# An antibody Fv against a putative anti-sigma B factor antagonist from Pseudoalteromonas

Target sequence: MTQLNFEQGAPDEFVLSGELSHETVAAIEFSKKFKLNDVNRIIFDLSAISRVDTAGLAWLIHTLSELQQQEIHLTLRNVPEQLQKLMQLVQVSQLFE

Starting Fv, numbered sequentially along each chain: VH: QVQLVQSGAEVKKPGSSVKVSCKASGGSFSFNEFSWVRQAPGQGLEWMGWIDSKDGKTNYAQKFQGRVIITADESSNTAYMELNSLKSEDTAVYYCAKVVPLIKFSGNDIDLDYILIWGQGTMVTVSS VL: DIVLTQTPLSLPVSLGDQASISCRSSQSLLDRNGNNNLHWYLQKPGQSPKLLIYKASNRLSGVPDRFSGSGSGTDFTLKISRVEAEDLGVYFCSQDRIKGPYTFGAGTKLELK

The two are predicted to dock like this:
């Protein structure tokens, strides 16, 4: 089954598993799904993510925007190579000529 | 690169209104926030307000409350700033600005931050 | 509103000089993540502001290493180790510690003697 699952370890740590894709992210708003009181930073551990596409990337950026409004920093840990490459392309396309 | 392209310069009479557009293009993944900032000739920068283009929520600087209307069209990624009841002291360059992500890489980890990018500015001259 | 006070307002230099610009905030810009929400821009005549330093000390990619930012809380400094002709213009500090209103310093004009 194509899914995206969140397993919360510590109050600020979430292990994400499954897919970050157009098939999994459309109905998910992270900040509404989890109570984030008293945290300054959220860690997403992506070691169990099997597939990432541009919709998954867009979801991460939207989630960053929501967390930033609450003064919560987002760190991605163990980022799959696919996502690293997509984010490098986004940064180059946004900031450099 | 993300670019903010604003509408062209305008000359207006006192008591009239002006509406400036700001279209974001390039770059695929930016935040929904647009801000408007103006700069009178020889003066500093003055924040006017912002809008979240997805839900339409706005926040206006107290000085402009009641005279400024900021709107957005999410489908065209365009924000608008309308300033009513223009006076000669409203003569300024009007800038839009947009929050974009700043991606910081460290080994297999990524920290996500943000910065503000600016449009080219729109000169609005209010004269009788 | 958070007031940002820049000094000096005018800074005449010769090329090759070191330049130092101060920005003082009426309230602490330090957030709960330990970041100072103070940013430095350069505006050249007829141009929009261009970001140089974000969160007090982080140089944006592509900004020469002769630019450095320092400070915390309420007192911040921008330094240029060796001024070049392309560095001339007006420098602004800005804050976004409080979202709405964002506020700006009055500017420091870096100009030739």
């Amino acid at each position: 089954m194509t899914q995206l699952n969140f397993e919360q370890g510590a109050p600020d740590e979430f292990v994400l598993s499954g897919e970050l894709s157009h098939e999994t992210v459309a109905a998910i708003e992270f900040s509404k799904k989890f109570k984030l009181n008293d945290v300054n930073r959220i860690i997403f551990d992506l070691s169990a993510i099997s597939r990432v596409d541009t919709a998954g990337l867009a979801w991460l950026i939207h989630t960053l925007s929501e967390l930033q409004q609450q003064e919560i920093h987002l760190t991605l840990r163990n980022v799959p190579e696919q996502l690293q490459k997509l984010m490098q392309l986004v940064q180059v396309s946004q900031l450099f000529e | 690169q993300v670019q903010l392209v604003q509408s062209g310069a305008e000359v207006k009479k006192p008591g009239s209104s002006v509406k400036v557009s700001c279209k974001a293009s390039g770059g695929s993944f930016s935040f929904n926030e647009f801000s408007w900032v103006r700069q009178a000739p020889g003066q500093g920068l003055e924040w006017m307000g912002w809008i979240d283009s997805k839900d339409g929520k706005t926040n206006y600087a107290q000085k402009f409350q009641g005279r400024v209307i900021i709107t957005a069209d999410e489908s065209s990624n365009t924000a608008y700033m309308e300033l009513n009841s223009l006076k000669s002291e409203d003569t300024a360059v009007y800038y839009c600005a947009k929050v974009v992500p700043l991606i910081k890489f460290s080994g297999n980890d990524i920290d996500l931050d943000y910065i503000l990018i600016w449009g080219q500015g729109t000169m609005v001259t209010v004269s009788s | 509103d958070i007031v940002l006070t820049q000094t000096p307002l005018s800074l005449p230099v010769s090329l090759g000089d070191q330049a130092s610009i101060s920005c003082r905030s009426s309230q602490s810009l330090l957030d709960r993540n330990g970041n100072n929400n103070l940013h430095w821009y350069l505006q050249k005549p007829g141009q929009s502001p261009k970001l140089l330093i974000y969160k007090a000390s982080n140089r944006l990619s592509g900004v020469p290493d002769r630019f450095s930012g320092s400070g915390s809380g309420t007192d911040f400094t921008l330094k240029i180790s060796r001024v070049e002709a392309e560095d001339l213009g007006v420098y602004f500090c800005s804050q976004d510690r409080i979202k709405g209103p964002y506020t700006f310093g009055a500017g420091t004009k870096l100009e030739l003697k």

Nothing here is measured: the structures are computed, and each change in binding reflects how a model rates the predicted interface.

## CDR-L1 and the CDR-H3 backbone pairing

The first mutant combines VH N32D, VH D109I and VL N33F, and predicted affinity decreases. VL Asn33 hydrogen-bonds to the backbone of the target's Asn40 and Glu71; phenylalanine cannot, and instead rests against target Gln68, Glu71, Ile72 and His73. VH Ile109 gives up the aspartate's contact with target Arg77 and its bond to the Asn78 backbone, while VH Asp32 makes no lasting contact. The lost polar bonds may explain the decline, and the starting sequence remains the working design.

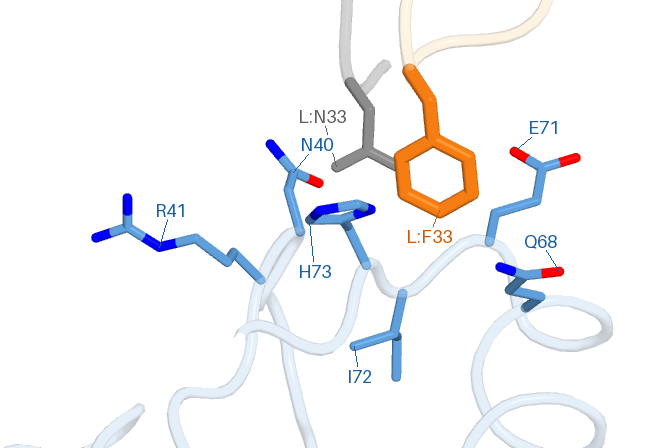
VL N33F near target Asn40, Gln68, Glu71 and His73, with the old side chain gray, the new one orange and target residues blue. Each close-up shows one of several predicted models, with close polar atoms joined by dashes; the text follows the consensus of the predictions, so the two can differ.

With VL N33S and VL N35R, the modelled interaction gets stronger. VL Ser33 lets go of target Asn40 but holds Glu71 through a backbone-to-backbone hydrogen bond. VL Asn35 has no regular partner, whereas the longer arginine reaches target His73 and hydrogen-bonds to it. That added reach may be what helps, though the mutations are not separated. Both enter the working design.

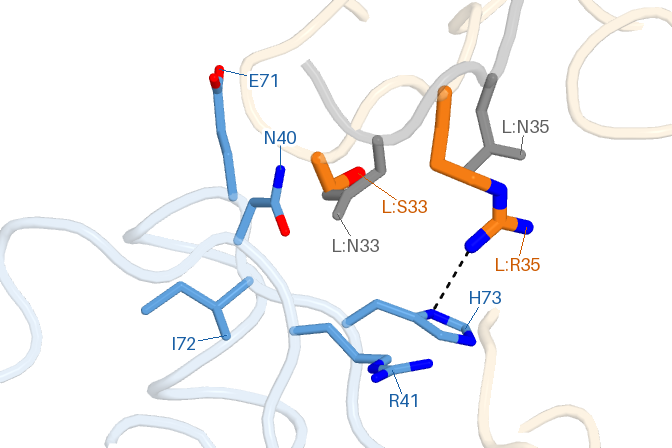
VL N33S and VL N35R beside target Asn40, Glu71 and His73.

VH D109N with VH D111N scores below the working design and is dropped. Both mutations replace a CDR-H3 carboxylate with a neutral amide. VH Asn109 preserves the contacts with target Arg77 and Asn78, but VH Asn111 keeps only the bond to Thr75 and loses His73. Some negative charge may be useful along this strand, which carries a histidine and an arginine.

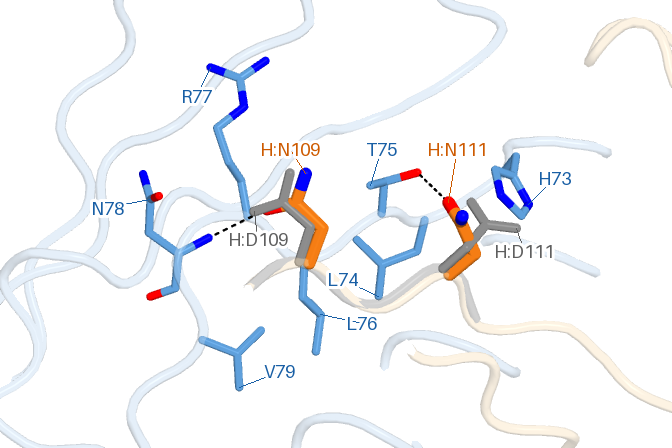
VH D109N and VH D111N along target His73, Thr75, Arg77 and Asn78.

Predicted affinity decreases sharply for VH P101K, VH I103V and VH I110V, which are not kept. The Fv settles into a different position. VH Lys101 meets target Leu64 instead of Ile61, and VH Val103 leaves Met87 and Val90 for Gln94 and Leu95. VH Val110 retains the isoleucine's contacts, but VH Leu112 loses its backbone pairing with target Leu74. A charge beside hydrophobic residues and a smaller side chain at VH 103 are both plausible causes.

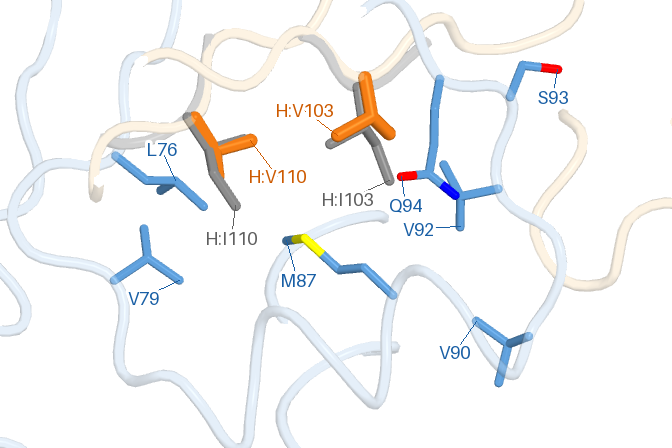
VH I110V and VH I103V with target Leu76, Val79, Met87, Val90 and Gln94.

## CDR-H3 and the light-chain loops at the target's helices

The mutant carrying VH I103F and VL R32S comes out ahead in the prediction. VH Ile103 lies against target Met87 and Val90; phenylalanine keeps both, extends to Ile61 and Gln91, and bonds to Gln91 through its backbone. The ring appears to fill this largely hydrophobic patch between helices more completely. VL Ser32 gives up the arginine's bonds to the backbone of target Val39 and Gln70 and concentrates on Glu71. Either change could help, and both are carried forward.

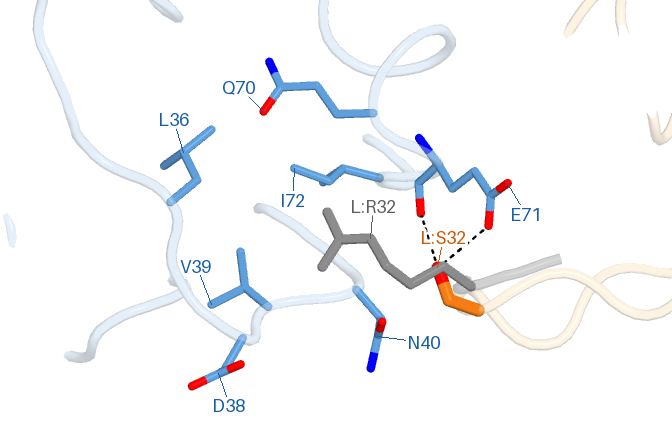
VL R32S near target Val39, Asn40, Gln70 and Glu71.

VH N108L plus VH L112N underperforms badly in silico and is set aside. VH Leu112 sits among target Leu64, Leu74 and Leu76. Asparagine adds hydrogen bonds there but loses the side-chain packing against Leu74 and Leu76, probably a poor trade in such a nonpolar spot. VH Leu108 keeps the backbone pairing with target Asn78 and Val79 but cannot make the asparagine's bond to Gln84.

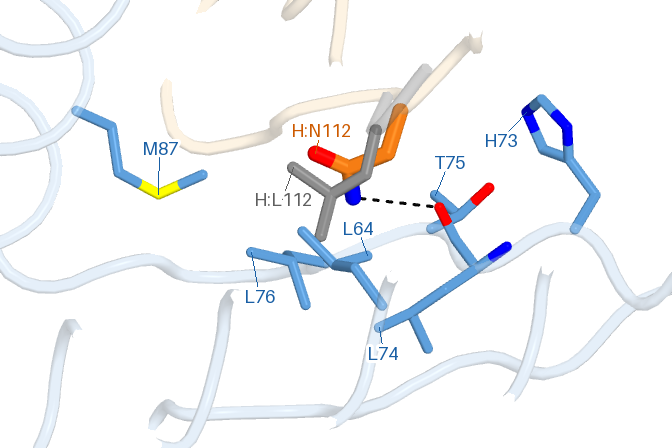
VH L112N among target Leu64, Leu74 and Leu76.

Next come VL D31S, VL S33N and VL K99Y, and predicted affinity increases. VL Asp31 only grazes target Glu71, whereas serine hydrogen-bonds to it and presumably relieves repulsion between like charges. The restored VL Asn33 contacts target Asn40 and His73 and bonds to the Glu71 backbone. In CDR-L3, VL Tyr99 settles against target Gln69, which the lysine hardly reaches. The credit cannot be divided, and all three join the working design.

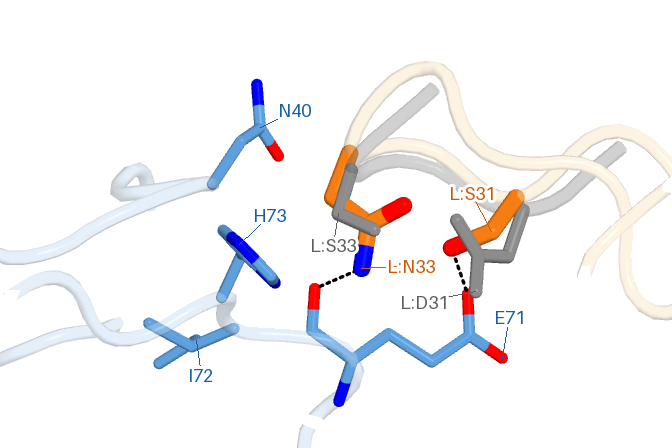
VL S33N and VL D31S next to target Asn40, Glu71 and His73.

The modelled interaction gets much weaker with VH P101T and VL R97W, so neither is adopted. VH Thr101 keeps the proline's contact with target Ile61 and adds Leu64 and Gln94. VL Trp97, however, replaces the arginine's salt bridge to target Glu71 with a glancing contact. The missing charge pair is the most visible cost, although removing proline may also loosen CDR-H3.

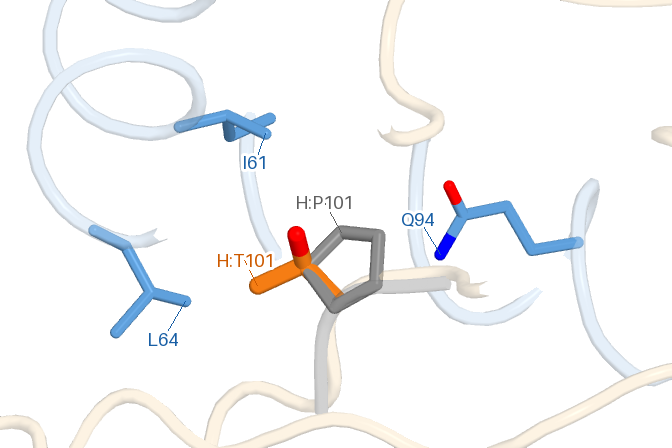
VH P101T with target Ile61, Leu64 and Gln94.

VH N108G together with VH L112F falls far behind in the prediction and is discarded. VH Phe112 touches the same target leucines as before, plus Met87, but its backbone no longer pairs with Leu74. The ring may be too bulky to let the strands lie together. VH Gly108 retains its backbone bonds, loses the side-chain bond to target Gln84 and may make the loop more flexible.

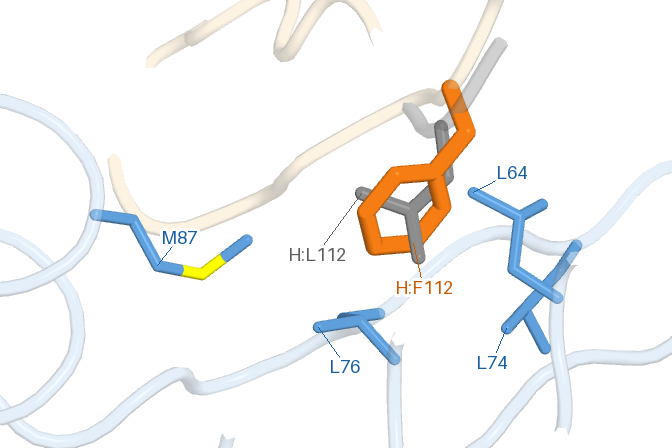
VH L112F among target Leu64, Leu74, Leu76 and Met87.

For VH S28L, VH D109S and VH D111E, predicted affinity is essentially unchanged, and the working design stands. VH 28 stays off the interface with either residue. VH Ser109 loses the aspartate's hold on target Arg77 and Asn78, while VH Glu111 keeps the charge and the bond to His73, though not to Thr75. Set beside the double asparagine mutant, this suggests that an acid at VH 111 matters more than one at VH 109.

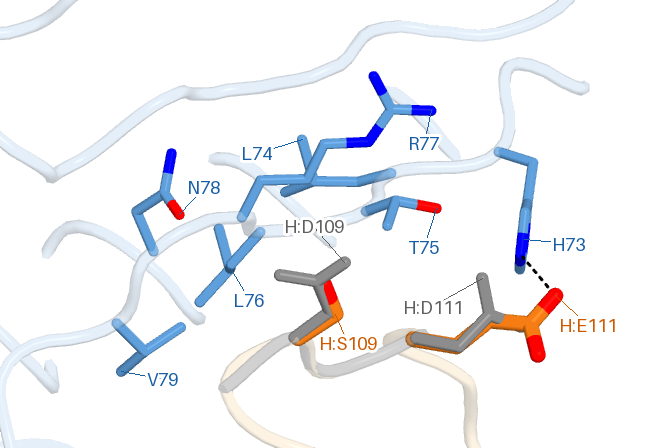
VH D111E and VH D109S along target His73, Thr75, Arg77 and Asn78.

## The heavy-chain aromatics and their surroundings

VH F103P with VH G107T scores far below the working design and is not retained. VH Pro103 still touches target Met87 and Val90, but loses the phenylalanine's contacts with Ile61 and Gln91. VH Thr107 finds no partner, where glycine brushes target Gln84. The binding geometry changes, and VH Asn108 loses its bonds to target Val79 and Gln84. Both mutations restrict the backbone, so the loop may be distorted as well as less well packed.

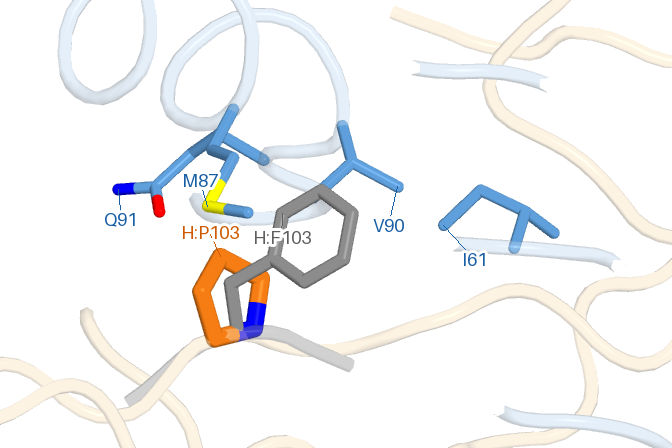
VH F103P facing target Ile61, Met87, Val90 and Gln91.

Combining VH F31Y, VH F105L and VL R97K makes the modelled interaction far weaker, and the mutant is dropped. VH Tyr31 keeps target Ile61 and Ser65 but trades Leu64 for a hydrogen bond to Gln68. VH Leu105 moves from target Met87 and Gln88 to Gln84 and Phe96. VL Lys97 is still positive yet fails to hold target Glu71, suggesting that arginine's reach or shape matters too. Any of these losses could contribute.

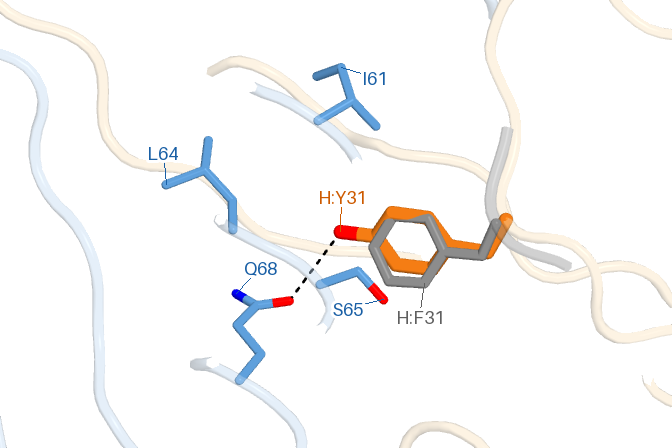
VH F31Y beside target Ile61, Leu64, Ser65 and Gln68.

VH G27S and VH F105W come out about level in the prediction and are not taken up. VH Ser27 adds only a faint touch on target Gln94. VH Trp105 preserves the phenylalanine's contacts with target Met87 and Gln88 and hydrogen-bonds to Gln84, while VH Asn108 loses its bonds to Gln84 and Val79. The larger ring seems to fit without a net benefit.

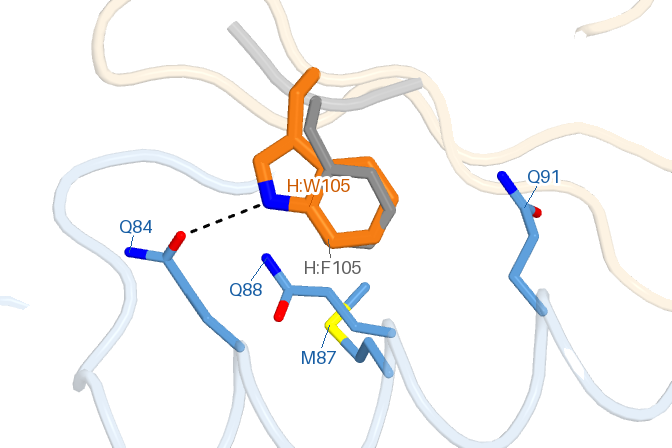
VH F105W against target Gln84, Met87 and Gln88.

The pair VH F29W and VH F105Y underperforms in silico, leaving the working design as it is. VH Trp29 covers the same target residues as phenylalanine: Thr54, Leu57, Ala58, Ile61 and Val90. VH Tyr105 only skims target Met87 and Gln88, where phenylalanine sits firmly. That looser contact is the clearer loss, though a cost from the bulkier VH Trp29 cannot be excluded.

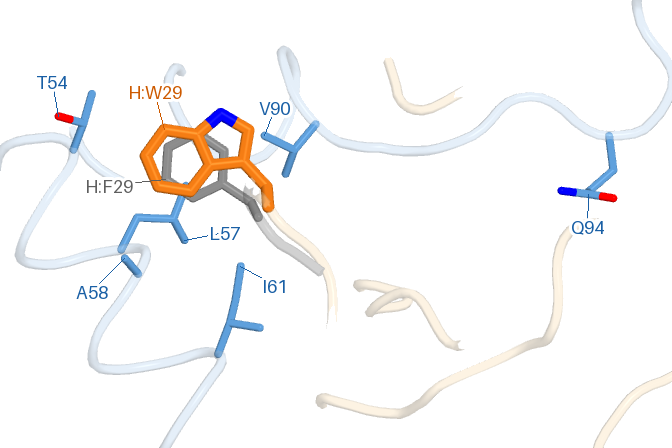
VH F29W against target Thr54, Leu57, Ala58, Ile61 and Val90.

With VH S30R and VH F103P, predicted affinity decreases steeply, and neither is kept. VH Arg30 loses the serine's light touch on target Ile61 and Gln94. This time VH Pro103 holds target Met87, Val90 and Gln91, but again misses Ile61. Both proline mutants lack that contact, which supports the idea that the phenylalanine is useful because it spans the helices.

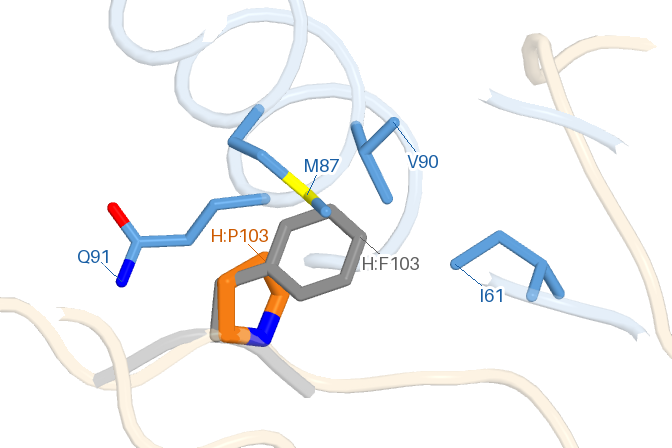
VH F103P with target Ile61, Met87, Val90 and Gln91.

VH F103N with VL R97Q also finishes far behind in the prediction and is set aside. VH Asn103 hydrogen-bonds to target Gln91 and the Met87 backbone, but abandons Ile61 and Val90. Neutral VL Gln97 loses the salt bridge to target Glu71. The new polar bonds apparently cannot make up for the lost hydrophobic cover and charge pairing.

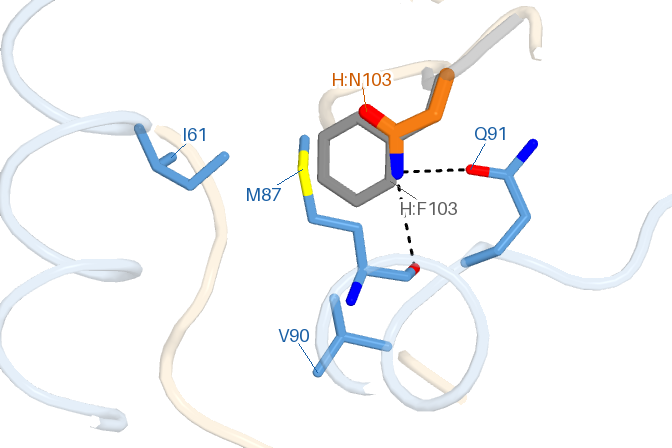
VH F103N facing target Ile61, Met87, Val90 and Gln91.

The mutant with VH F103S and VH I110N scores far below the working design and is discarded. The model cannot place it reliably, so its new contacts are unknown. In the working design, VH Phe103 and VH Ile110 both lie against target Met87, and the isoleucine also touches Val79 and pairs its backbone with Leu76. Making both polar probably removes much of the hydrophobic anchoring.

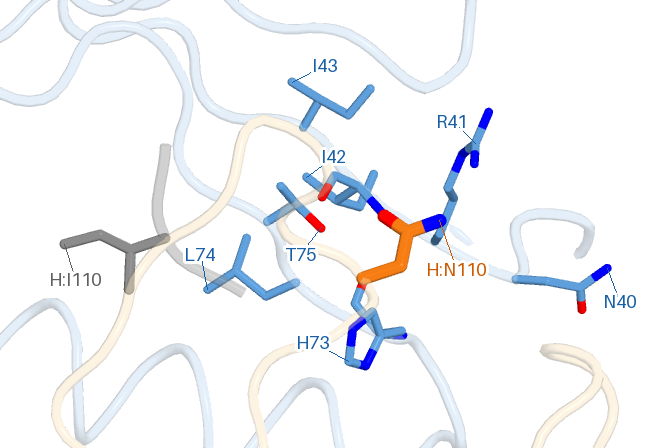
VH I110N, laid onto the working design's pose, with target His73, Leu74 and Thr75.

## The interface as a whole

The best design is the working design, which differs from the start by VH I103F and VL D31S, R32S, N35R and K99Y. It scores far above the starting Fv, and its interface is predicted with confidence.

Final sequence: VH: QVQLVQSGAEVKKPGSSVKVSCKASGGSFSFNEFSWVRQAPGQGLEWMGWIDSKDGKTNYAQKFQGRVIITADESSNTAYMELNSLKSEDTAVYYCAKVVPLFKFSGNDIDLDYILIWGQGTMVTVSS VL: DIVLTQTPLSLPVSLGDQASISCRSSQSLLSSNGRNNLHWYLQKPGQSPKLLIYKASNRLSGVPDRFSGSGSGTDFTLKISRVEAEDLGVYFCSQDRIYGPYTFGAGTKLELK

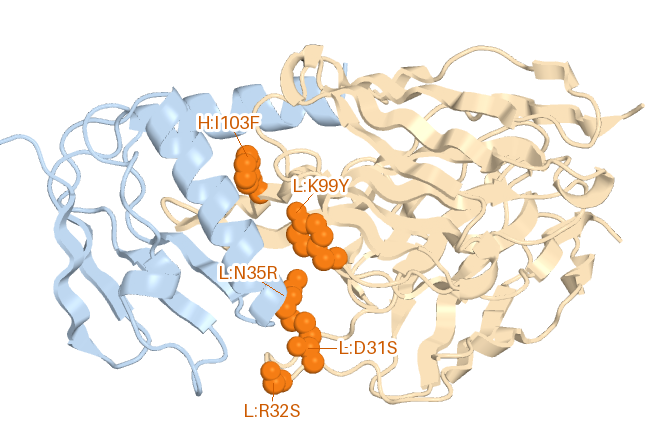
The final complex, with the target pale blue, the Fv pale orange and side chains that differ from the start as orange spheres.

Every mutant carries several mutations, so preferences at single positions are inferences. The predictions favor hydrophobic cover of the target's helices: phenylalanine at VH 103 spanning Ile61, Met87 and Val90, phenylalanines at VH 29 and 31 and proline at VH 101 around Ile61, and phenylalanine or tryptophan at VH 105 over Met87 and Gln88. They also favor backbone pairing of VH Asn108, Ile110 and Leu112 with the target stretch from Leu74 to Val79, with aliphatic side chains at VH 110 and 112 and an acid at VH 111 facing His73.

Around target Asn40, Glu71 and His73, the predictions favor small, neutral hydrogen-bonding residues at VL 31 to 33, arginine at VL 35, and VL Arg97 as the salt-bridge partner of Glu71. Tyrosine at VL 99 suits target Gln69. The changes to avoid, going by the mutants that fall behind, are a small or polar residue at VH 103, a polar one at VH 110 or 112, a bulky ring at VH 112 or VL 33, leucine or tyrosine at VH 105, and replacement of VH Pro101, VH Asn108 or VL Arg97.